User: The target is a CdiI immunity protein domain-containing protein from Acidobacteriota.

Target sequence: MLKRRAAVKKRYGRFFDQVSEILFRNDPIGINFEDNTDEYEPEVETILPRLSECNSHEDVLLVVHEEFRKWFNGDAGPRTNYTRISQEIWDAWQRSELKSKTWQ

Starting binder: MKEKLLLKRGGFEVYLISEIDDYVNLRIQKGKNIYAYVRIRKDGTVIAFPKDPDAKGKDKKSVLKEIFAIFSEEELIEAVKAQ

Modelled complex:
């Protein structure tokens, strides 16, 4: 059942697809194959809810690496493999309207 | 998060490496060389992601053919259910 992914996609809208594209393009696990552009969506759905806790790109780096460790254990590799990914996600997060929680 | 050996055949090993939400994530390897990751959903959907196992430019379609000649999709699903 993909109810969690659908709920996360609804809450985060276009931002979900932006993060999914960042992960696909950088391919930290090396699983790109043919046209599997949605390959990292399971990781996106566990990363996005944690972004409201982040106050810097370094916080995003820790979150992203931790989530990849949960999915892939040691195969996730060292944290430094995720530096570019976390910078791109942080930049996109700061541009999004989702960062502000005070409007709720 | 302890990995669990599910199957071993012809020098290949299949490990369950994570279970998150509706997904089971498997790694298929020969020795230290990772040949593929396989995600299995509770509905029986199987998605395989071949690797270049020793970084020598091995064709990923050939890697998939090799793996599925050893372990069928049905066999992988049954191994997950039996654990």
């Amino acid at each position: 059942m993909l109810k969690r992914r659908a709920a996360v996609k609804k809450r985060y809208g276009r931002f979900f697809d932006q993060v999914s594209e960042i992960l696909f393009r950088n391919d930290p696990i090396g699983i790109n194959f043919e046209d599997n552009t949605d390959e990292y969506e399971p990781e996106v759905e566990t990363i996005l809810p944690r972004l409201s806790e982040c106050n810097s790109h370094e916080d995003v780096l820790l979150v992203v690496h931790e989530e990849f460790r949960k999915w892939f254990n040691g195969d996730a590799g060292p944290r430094t493999n995720y530096t570019r990914i976390s910078q791109e996600i942080w930049d996109a997060w700061q541009r999004s309207e989702l960062k502000s929680k005070t409007w709720q | 998060m302890k990995e669990k050996l599910l199957l071993k055949r012809g020098g290949f090993e299949v490990y369950l490496i994570s279970e998150i939400d509706d997904y089971v994530n498997l790694r298929i390897q020969k020795g230290k060389n990772i040949y593929a990751y396989v995600r299995i959903r509770k509905d029986g959907t199987v998605i395989a992601f071949p690797k270049d196992p020793d970084a020598k430019g091995k064709d990923k379609k050939s890697v998939l053919k090799e793996i599925f000649a050893i372990f069928s999709e049905e066999e992988l699903i049954e191994a997950v259910k039996a654990q």

Advisor: All structures and outcomes here come from computer models of the interface, not from measurements.

User: What does Y23R, in the binder's third strand, do?

Advisor: Predicted affinity falls sharply. The tyrosine hydrogen-bonds to target R5 and rests against R5, P42 and W71. Arginine keeps W71 and forms a salt bridge with target E45, but gives up R5 and P42, and some binder contacts elsewhere vanish. The new charge pair apparently cannot replace a broad ring with a polar tip.

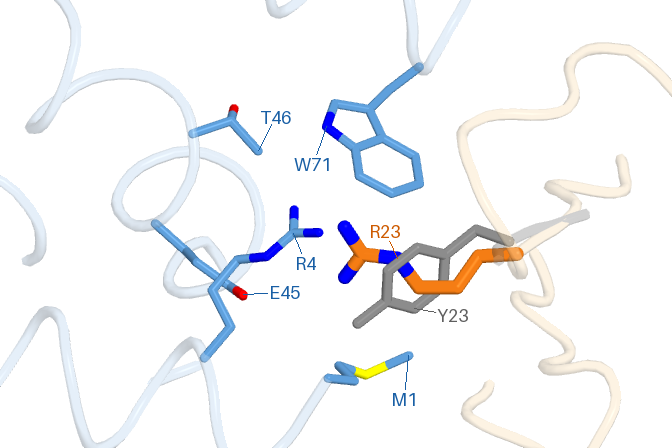
Y23R near target R4, E45 and W71, with the old binder laid onto the new pose; close-ups show old side chains gray, new ones orange and target residues blue. Here and below, any dashes link polar atoms that lie close in one sampled model; some don't hold up in repeat predictions, and the text doesn't count them.

User: What about R39I+K51L?

Advisor: The modelled interaction gets weaker. Binder R39, in strand 4, hydrogen-bonds to the backbone of target E39, lies against P42 and pairs with E43. Binder K51, in a loop, hydrogen-bonds to the backbone of target I29. The hydrophobic replacements cannot make these bonds and only graze the target, though either change could be responsible.

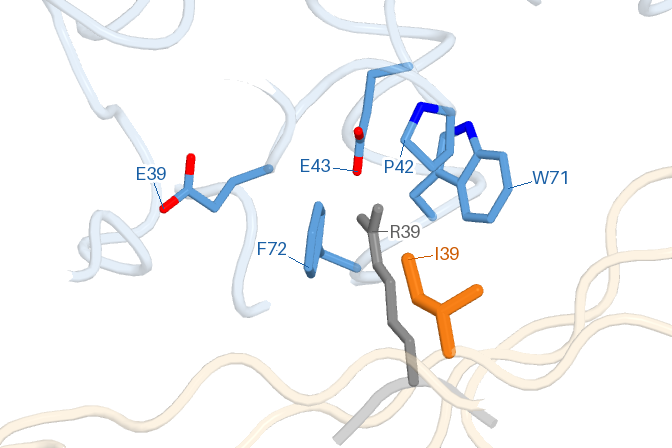
R39I beside target E39, P42 and E43.

User: And D21Q, in the loop between strands 2 and 3?

Advisor: Predicted affinity rises, and this becomes the working design. The aspartate forms a salt bridge with target R4 but also sits near the negative E45. Neutral glutamine still leans on R4, so relieving the repulsion seems to be worth more than the salt bridge.

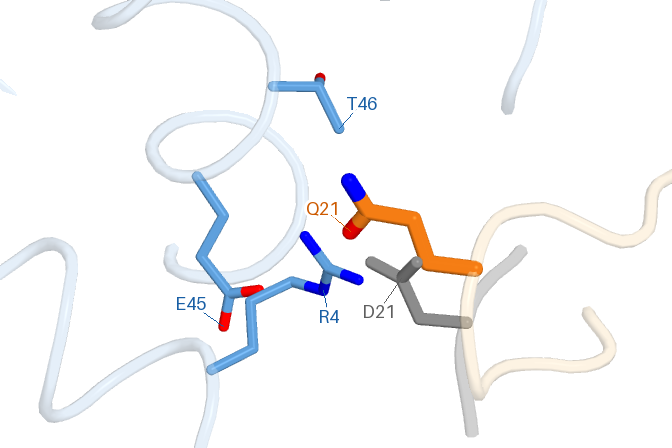
D21Q among target R4, E45 and T46.

User: How does F49I+K60R fare on that background?

Advisor: The modelled interaction gets stronger, so both changes join the working design. In strand 5, isoleucine touches target I31 and E39, as phenylalanine does. In helix 1, arginine keeps lysine's contact with target F33 and trades a hydrogen bond to the N32 backbone for a salt bridge with E39. That pairing may help, but this variant cannot separate the two changes.

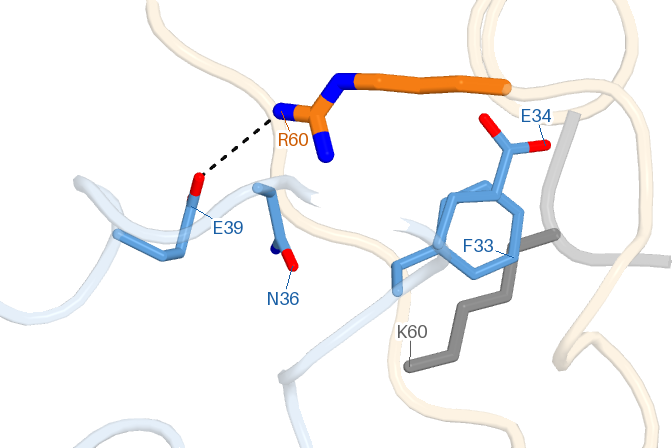
K60R near target F33 and E39, with the old binder laid onto the new pose.

User: What happens with I17T+I20V+N25R?

Advisor: Predicted affinity drops steeply, and the binder's placement is too uncertain to read new contacts. In the working design, I17 and I20 of strand 2 cover target F72, K70 and W71, while N25 of strand 3 brushes W71. Adding polarity and charge at this aromatic patch may be the trouble, but no single change can be blamed.

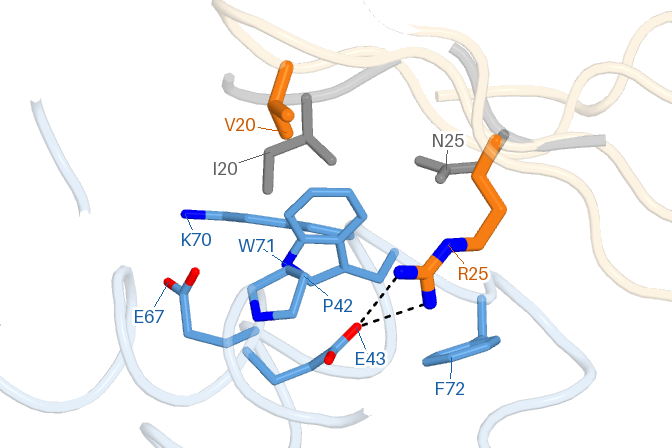
I20V and N25R around target K70, W71 and F72.

User: And L16R+R60A?

Advisor: This variant has lower predicted affinity. Binder position 16, in strand 2, has no lasting target contact with either residue. Alanine at 60 still touches target F33 but cannot form the salt bridge to E39, a plausible cost. Hydrogen bonds from binder Q21 and Y23 to target R4 and R5 also disappear.

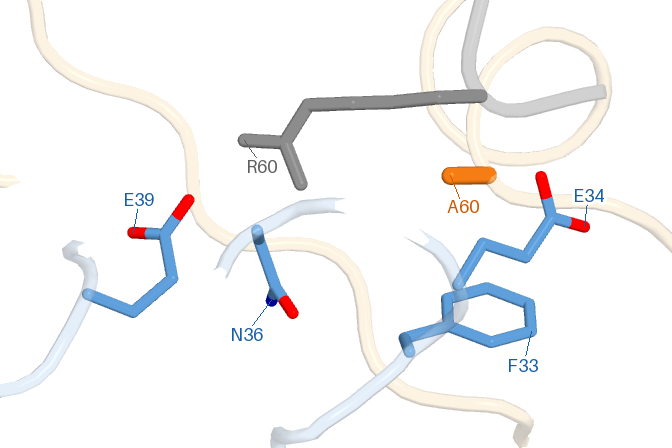
R60A near target F33 and E39.

User: What does Q21D+R41T+R60K do?

Advisor: The modelled interaction gets much weaker. Aspartate at 21 regains its salt bridge with target R4 but loses glutamine's contacts with T46 and W71. Threonine at 41, in strand 4, lets go of target L2, and lysine at 60 bonds to the target's N32 backbone instead of E39. The earlier gain from D21Q suggests that reversing it is part of the cost.

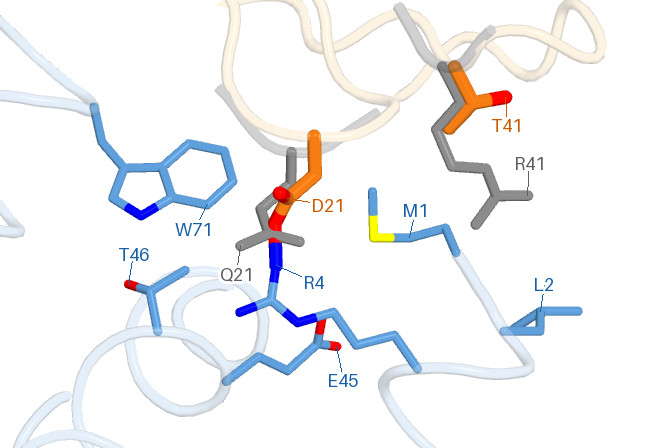
Q21D and R41T near target L2, R4 and E45.

User: How about E3K+I49F+D59G?

Advisor: Predicted affinity falls a long way. Binder E3, in the N-terminal loop, hydrogen-bonds to target N73, whereas lysine hardly reaches it, although the swap removes a like charge near target D75. Phenylalanine at 49 keeps target I31 and E39, but binder R60 loses its salt bridge to E39. Loop position 59 has no stable contact either way. The loss may well be shared.

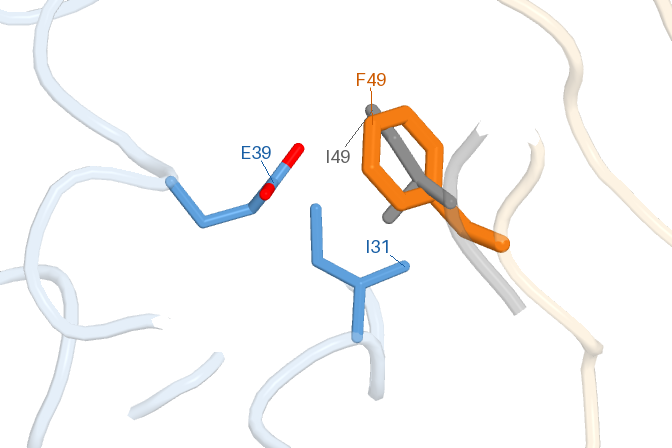
I49F against target I31 and E39.

User: What about R27T alone, in strand 3?

Advisor: The modelled interaction weakens greatly. Binder R27 lies along target D75 and forms a salt bridge with it, while short, neutral threonine scarcely meets it. Binder I34 picks up contact with D75, but binder E3 loses its bond to target N73. This site appears to need reach and positive charge.

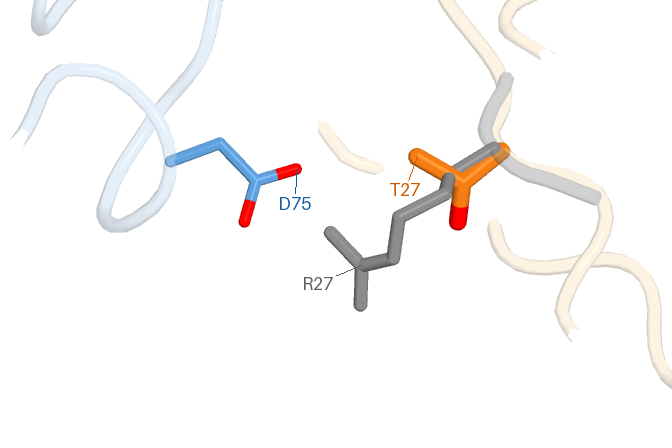
R27T beside target D75.

User: And R27H+Y37R+K56L?

Advisor: Predicted affinity is far lower, with no reliable binding arrangement to inspect. The changes remove the binder's R27 salt bridge along with Y37 of strand 4, which covers target I29, I31 and F72 and hydrogen-bonds to D75. Loop residue K56 only skims the target. Losing both partners of D75 and putting a charge on a hydrophobic patch are likely causes.

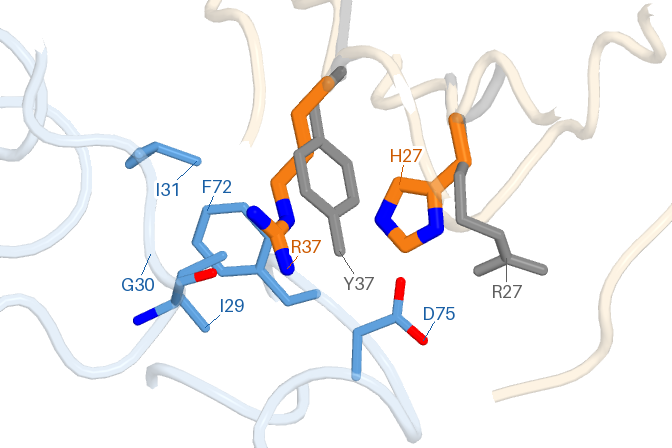
Y37R and R27H near target I29, I31, F72 and D75, with the variant laid onto the earlier design's pose.

User: What comes of M1S+I20F+G57N?

Advisor: Predicted affinity holds about level, and the working design stays as it is. Binder residue 1 bonds to target N73 through its backbone, which serine does too. Phenylalanine at 20 keeps target K70 and W71 and adds T46, with no evident net benefit. Loop position 57 forms no persistent contact.

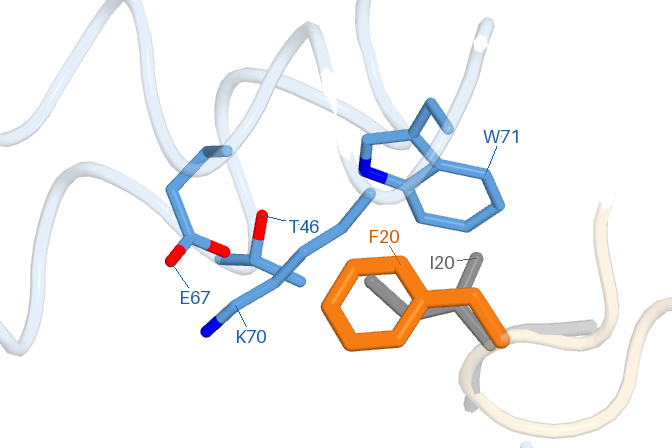
I20F among target T46, K70 and W71.

User: What does I49F do by itself?

Advisor: The modelled interaction gets weaker. Both side chains touch target I31 and E39, but with phenylalanine, binder R60 loses its salt bridge to E39 and binder R39 its bond to that residue's backbone. The larger ring may disturb the fit around E39. This also suggests that isoleucine contributes to the gain from F49I+K60R.

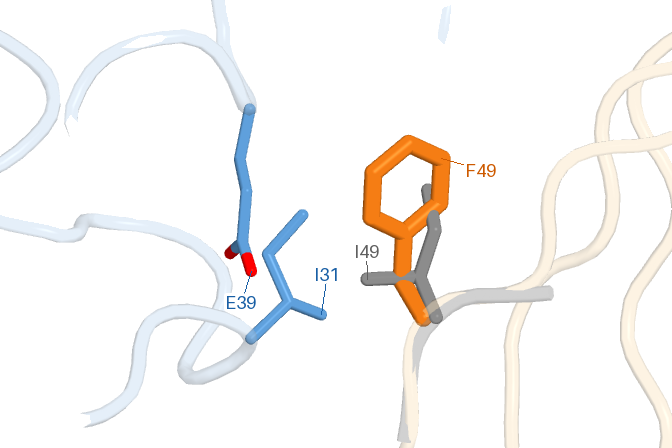
I49F next to target I31 and E39.

User: And I20V+A69S+E73K?

Advisor: Predicted affinity goes up, making this the working design. Valine keeps isoleucine's contacts with target K70 and W71, while binder positions 69 and 73, in helices 1 and 2, have no regular target contact. Binder R60 switches its salt bridge from target E39 to D35, and binder Q21 loses W71 and its hydrogen bond to R4. These contacts do not clearly explain the gain. Valine is evidently tolerated here, pointing suspicion for I17T+I20V+N25R toward the other two changes.

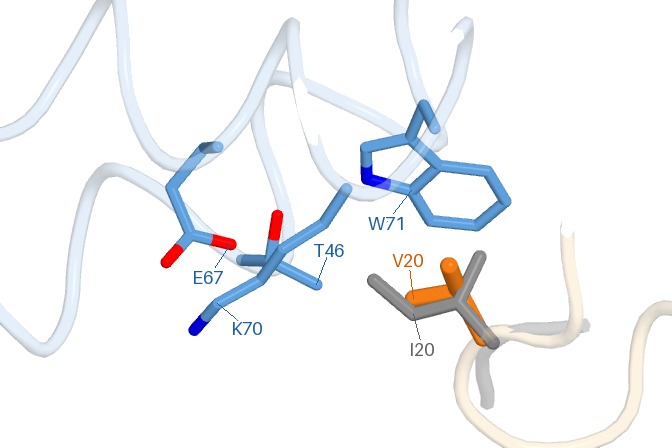
I20V beside target K70 and W71.

User: How does R41T+P53K+K56D compare?

Advisor: The modelled interaction is weaker. Little is lost directly, since binder R41 only brushes target L2, P53 skims G30, N32 and F33, and position 56 has no lasting contact either way. Binder R60 does lose its salt bridge to target D35. Replacing a rigid proline might shift the loop leading into helix 1, though that is speculative.

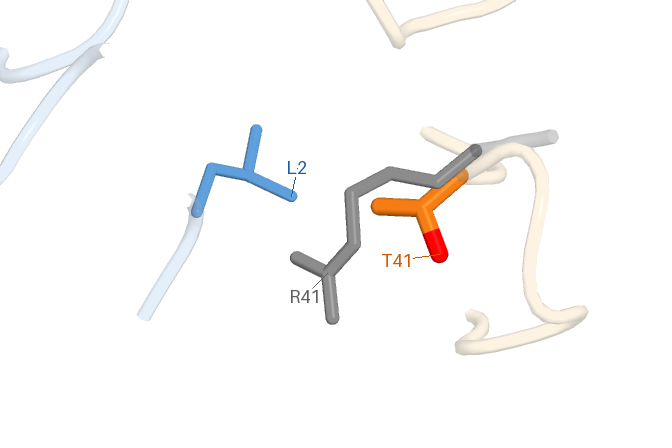
R41T near target L2.

User: What about R39Y?

Advisor: Predicted affinity plunges, and the model no longer places the binder with any certainty. Tyrosine lacks the charge that pairs binder R39 with target E43, and its stiff ring may fit poorly where arginine reaches past P42 to the E39 backbone. Together with R39I+K51L, this suggests a need for a long, positive side chain.

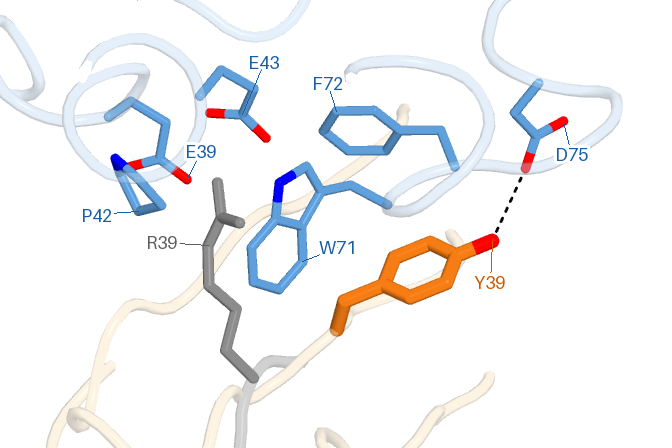
R39Y near target E39, P42 and E43.

User: And M1I+I17V+D52L?

Advisor: The modelled interaction weakens. Binder residue 1 keeps its backbone bond to target N73, and valine at 17 still meets F72. Leucine at loop position 52 retains the backbone bond to target G30 and adds contact with F33. Valine may cover F72 less fully, but the contacts leave the decline unexplained.

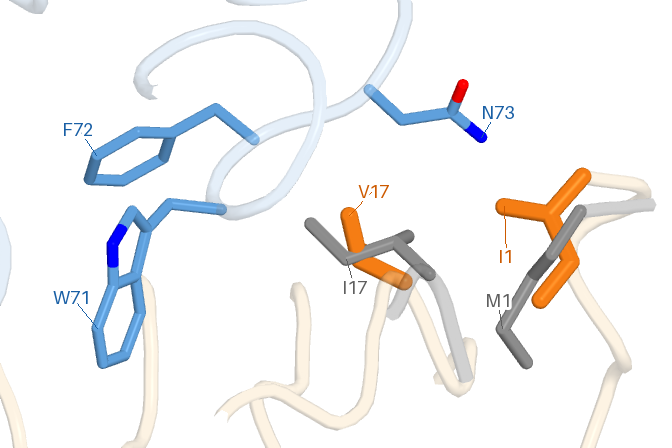
I17V and M1I near target F72 and N73.

User: What does P53V+R60V do?

Advisor: Predicted affinity falls. Valine at 60 keeps target F33 but loses arginine's contact with N36 and salt bridge with D35. Valine at 53, like the proline, only grazes the target. The result echoes L16R+R60A, hinting that touching F33 is not enough, though neither variant isolates position 60.

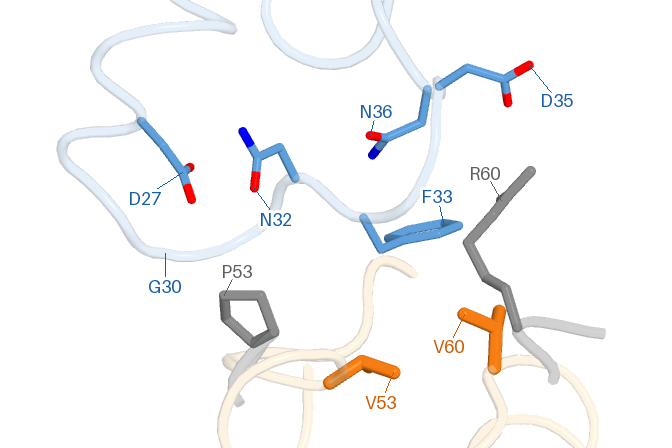
R60V and P53V near target F33, D35 and N36.

User: Which design comes out best overall?

Advisor: The one carrying I20V+D21Q+F49I+K60R+A69S+E73K. Its predicted affinity is far above the starting binder's, and its interface is modelled with confidence.

Final binder: MKEKLLLKRGGFEVYLISEVQDYVNLRIQKGKNIYAYVRIRKDGTVIAIPKDPDAKGKDRKSVLKEIFSIFSKEELIEAVKAQ

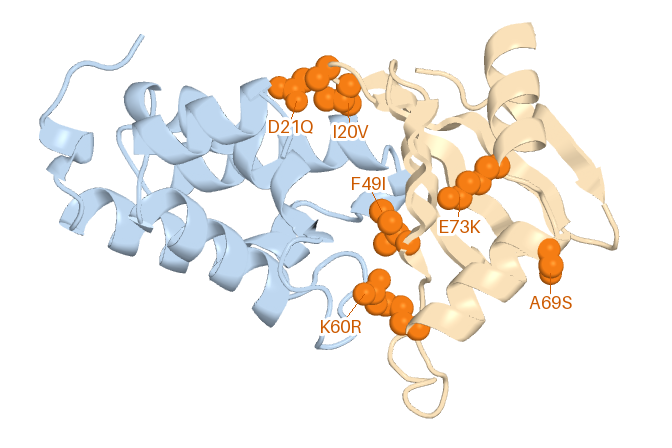
The whole final complex, with the target pale blue, the binder pale orange and side chains that differ from the start as orange spheres.

User: So what does this target want from a binder?

Advisor: The predictions favor a sheet that covers the target's hydrophobic residues while arginines meet its acids. Single changes give the clearest support to binder R27 at target D75, R39 at E43, Y23 at R5 and W71, neutral Q21 near R4 and E45, and isoleucine over phenylalanine at 49, against I31 and E39.

Combined changes suggest keeping binder Y37 over target I29, I31 and F72, I17 against F72, and R60 beside F33 within reach of D35 or E39. They also suggest hydrogen-bonding side chains at binder positions 3 and 51, for target N73 and the I29 backbone. Position 20 accepts hydrophobic side chains of several sizes against target K70 and W71.

The predictions disfavor an acid near target E45, short or uncharged replacements for binder R27, R39 and probably R60, and arginine in place of the interface tyrosines.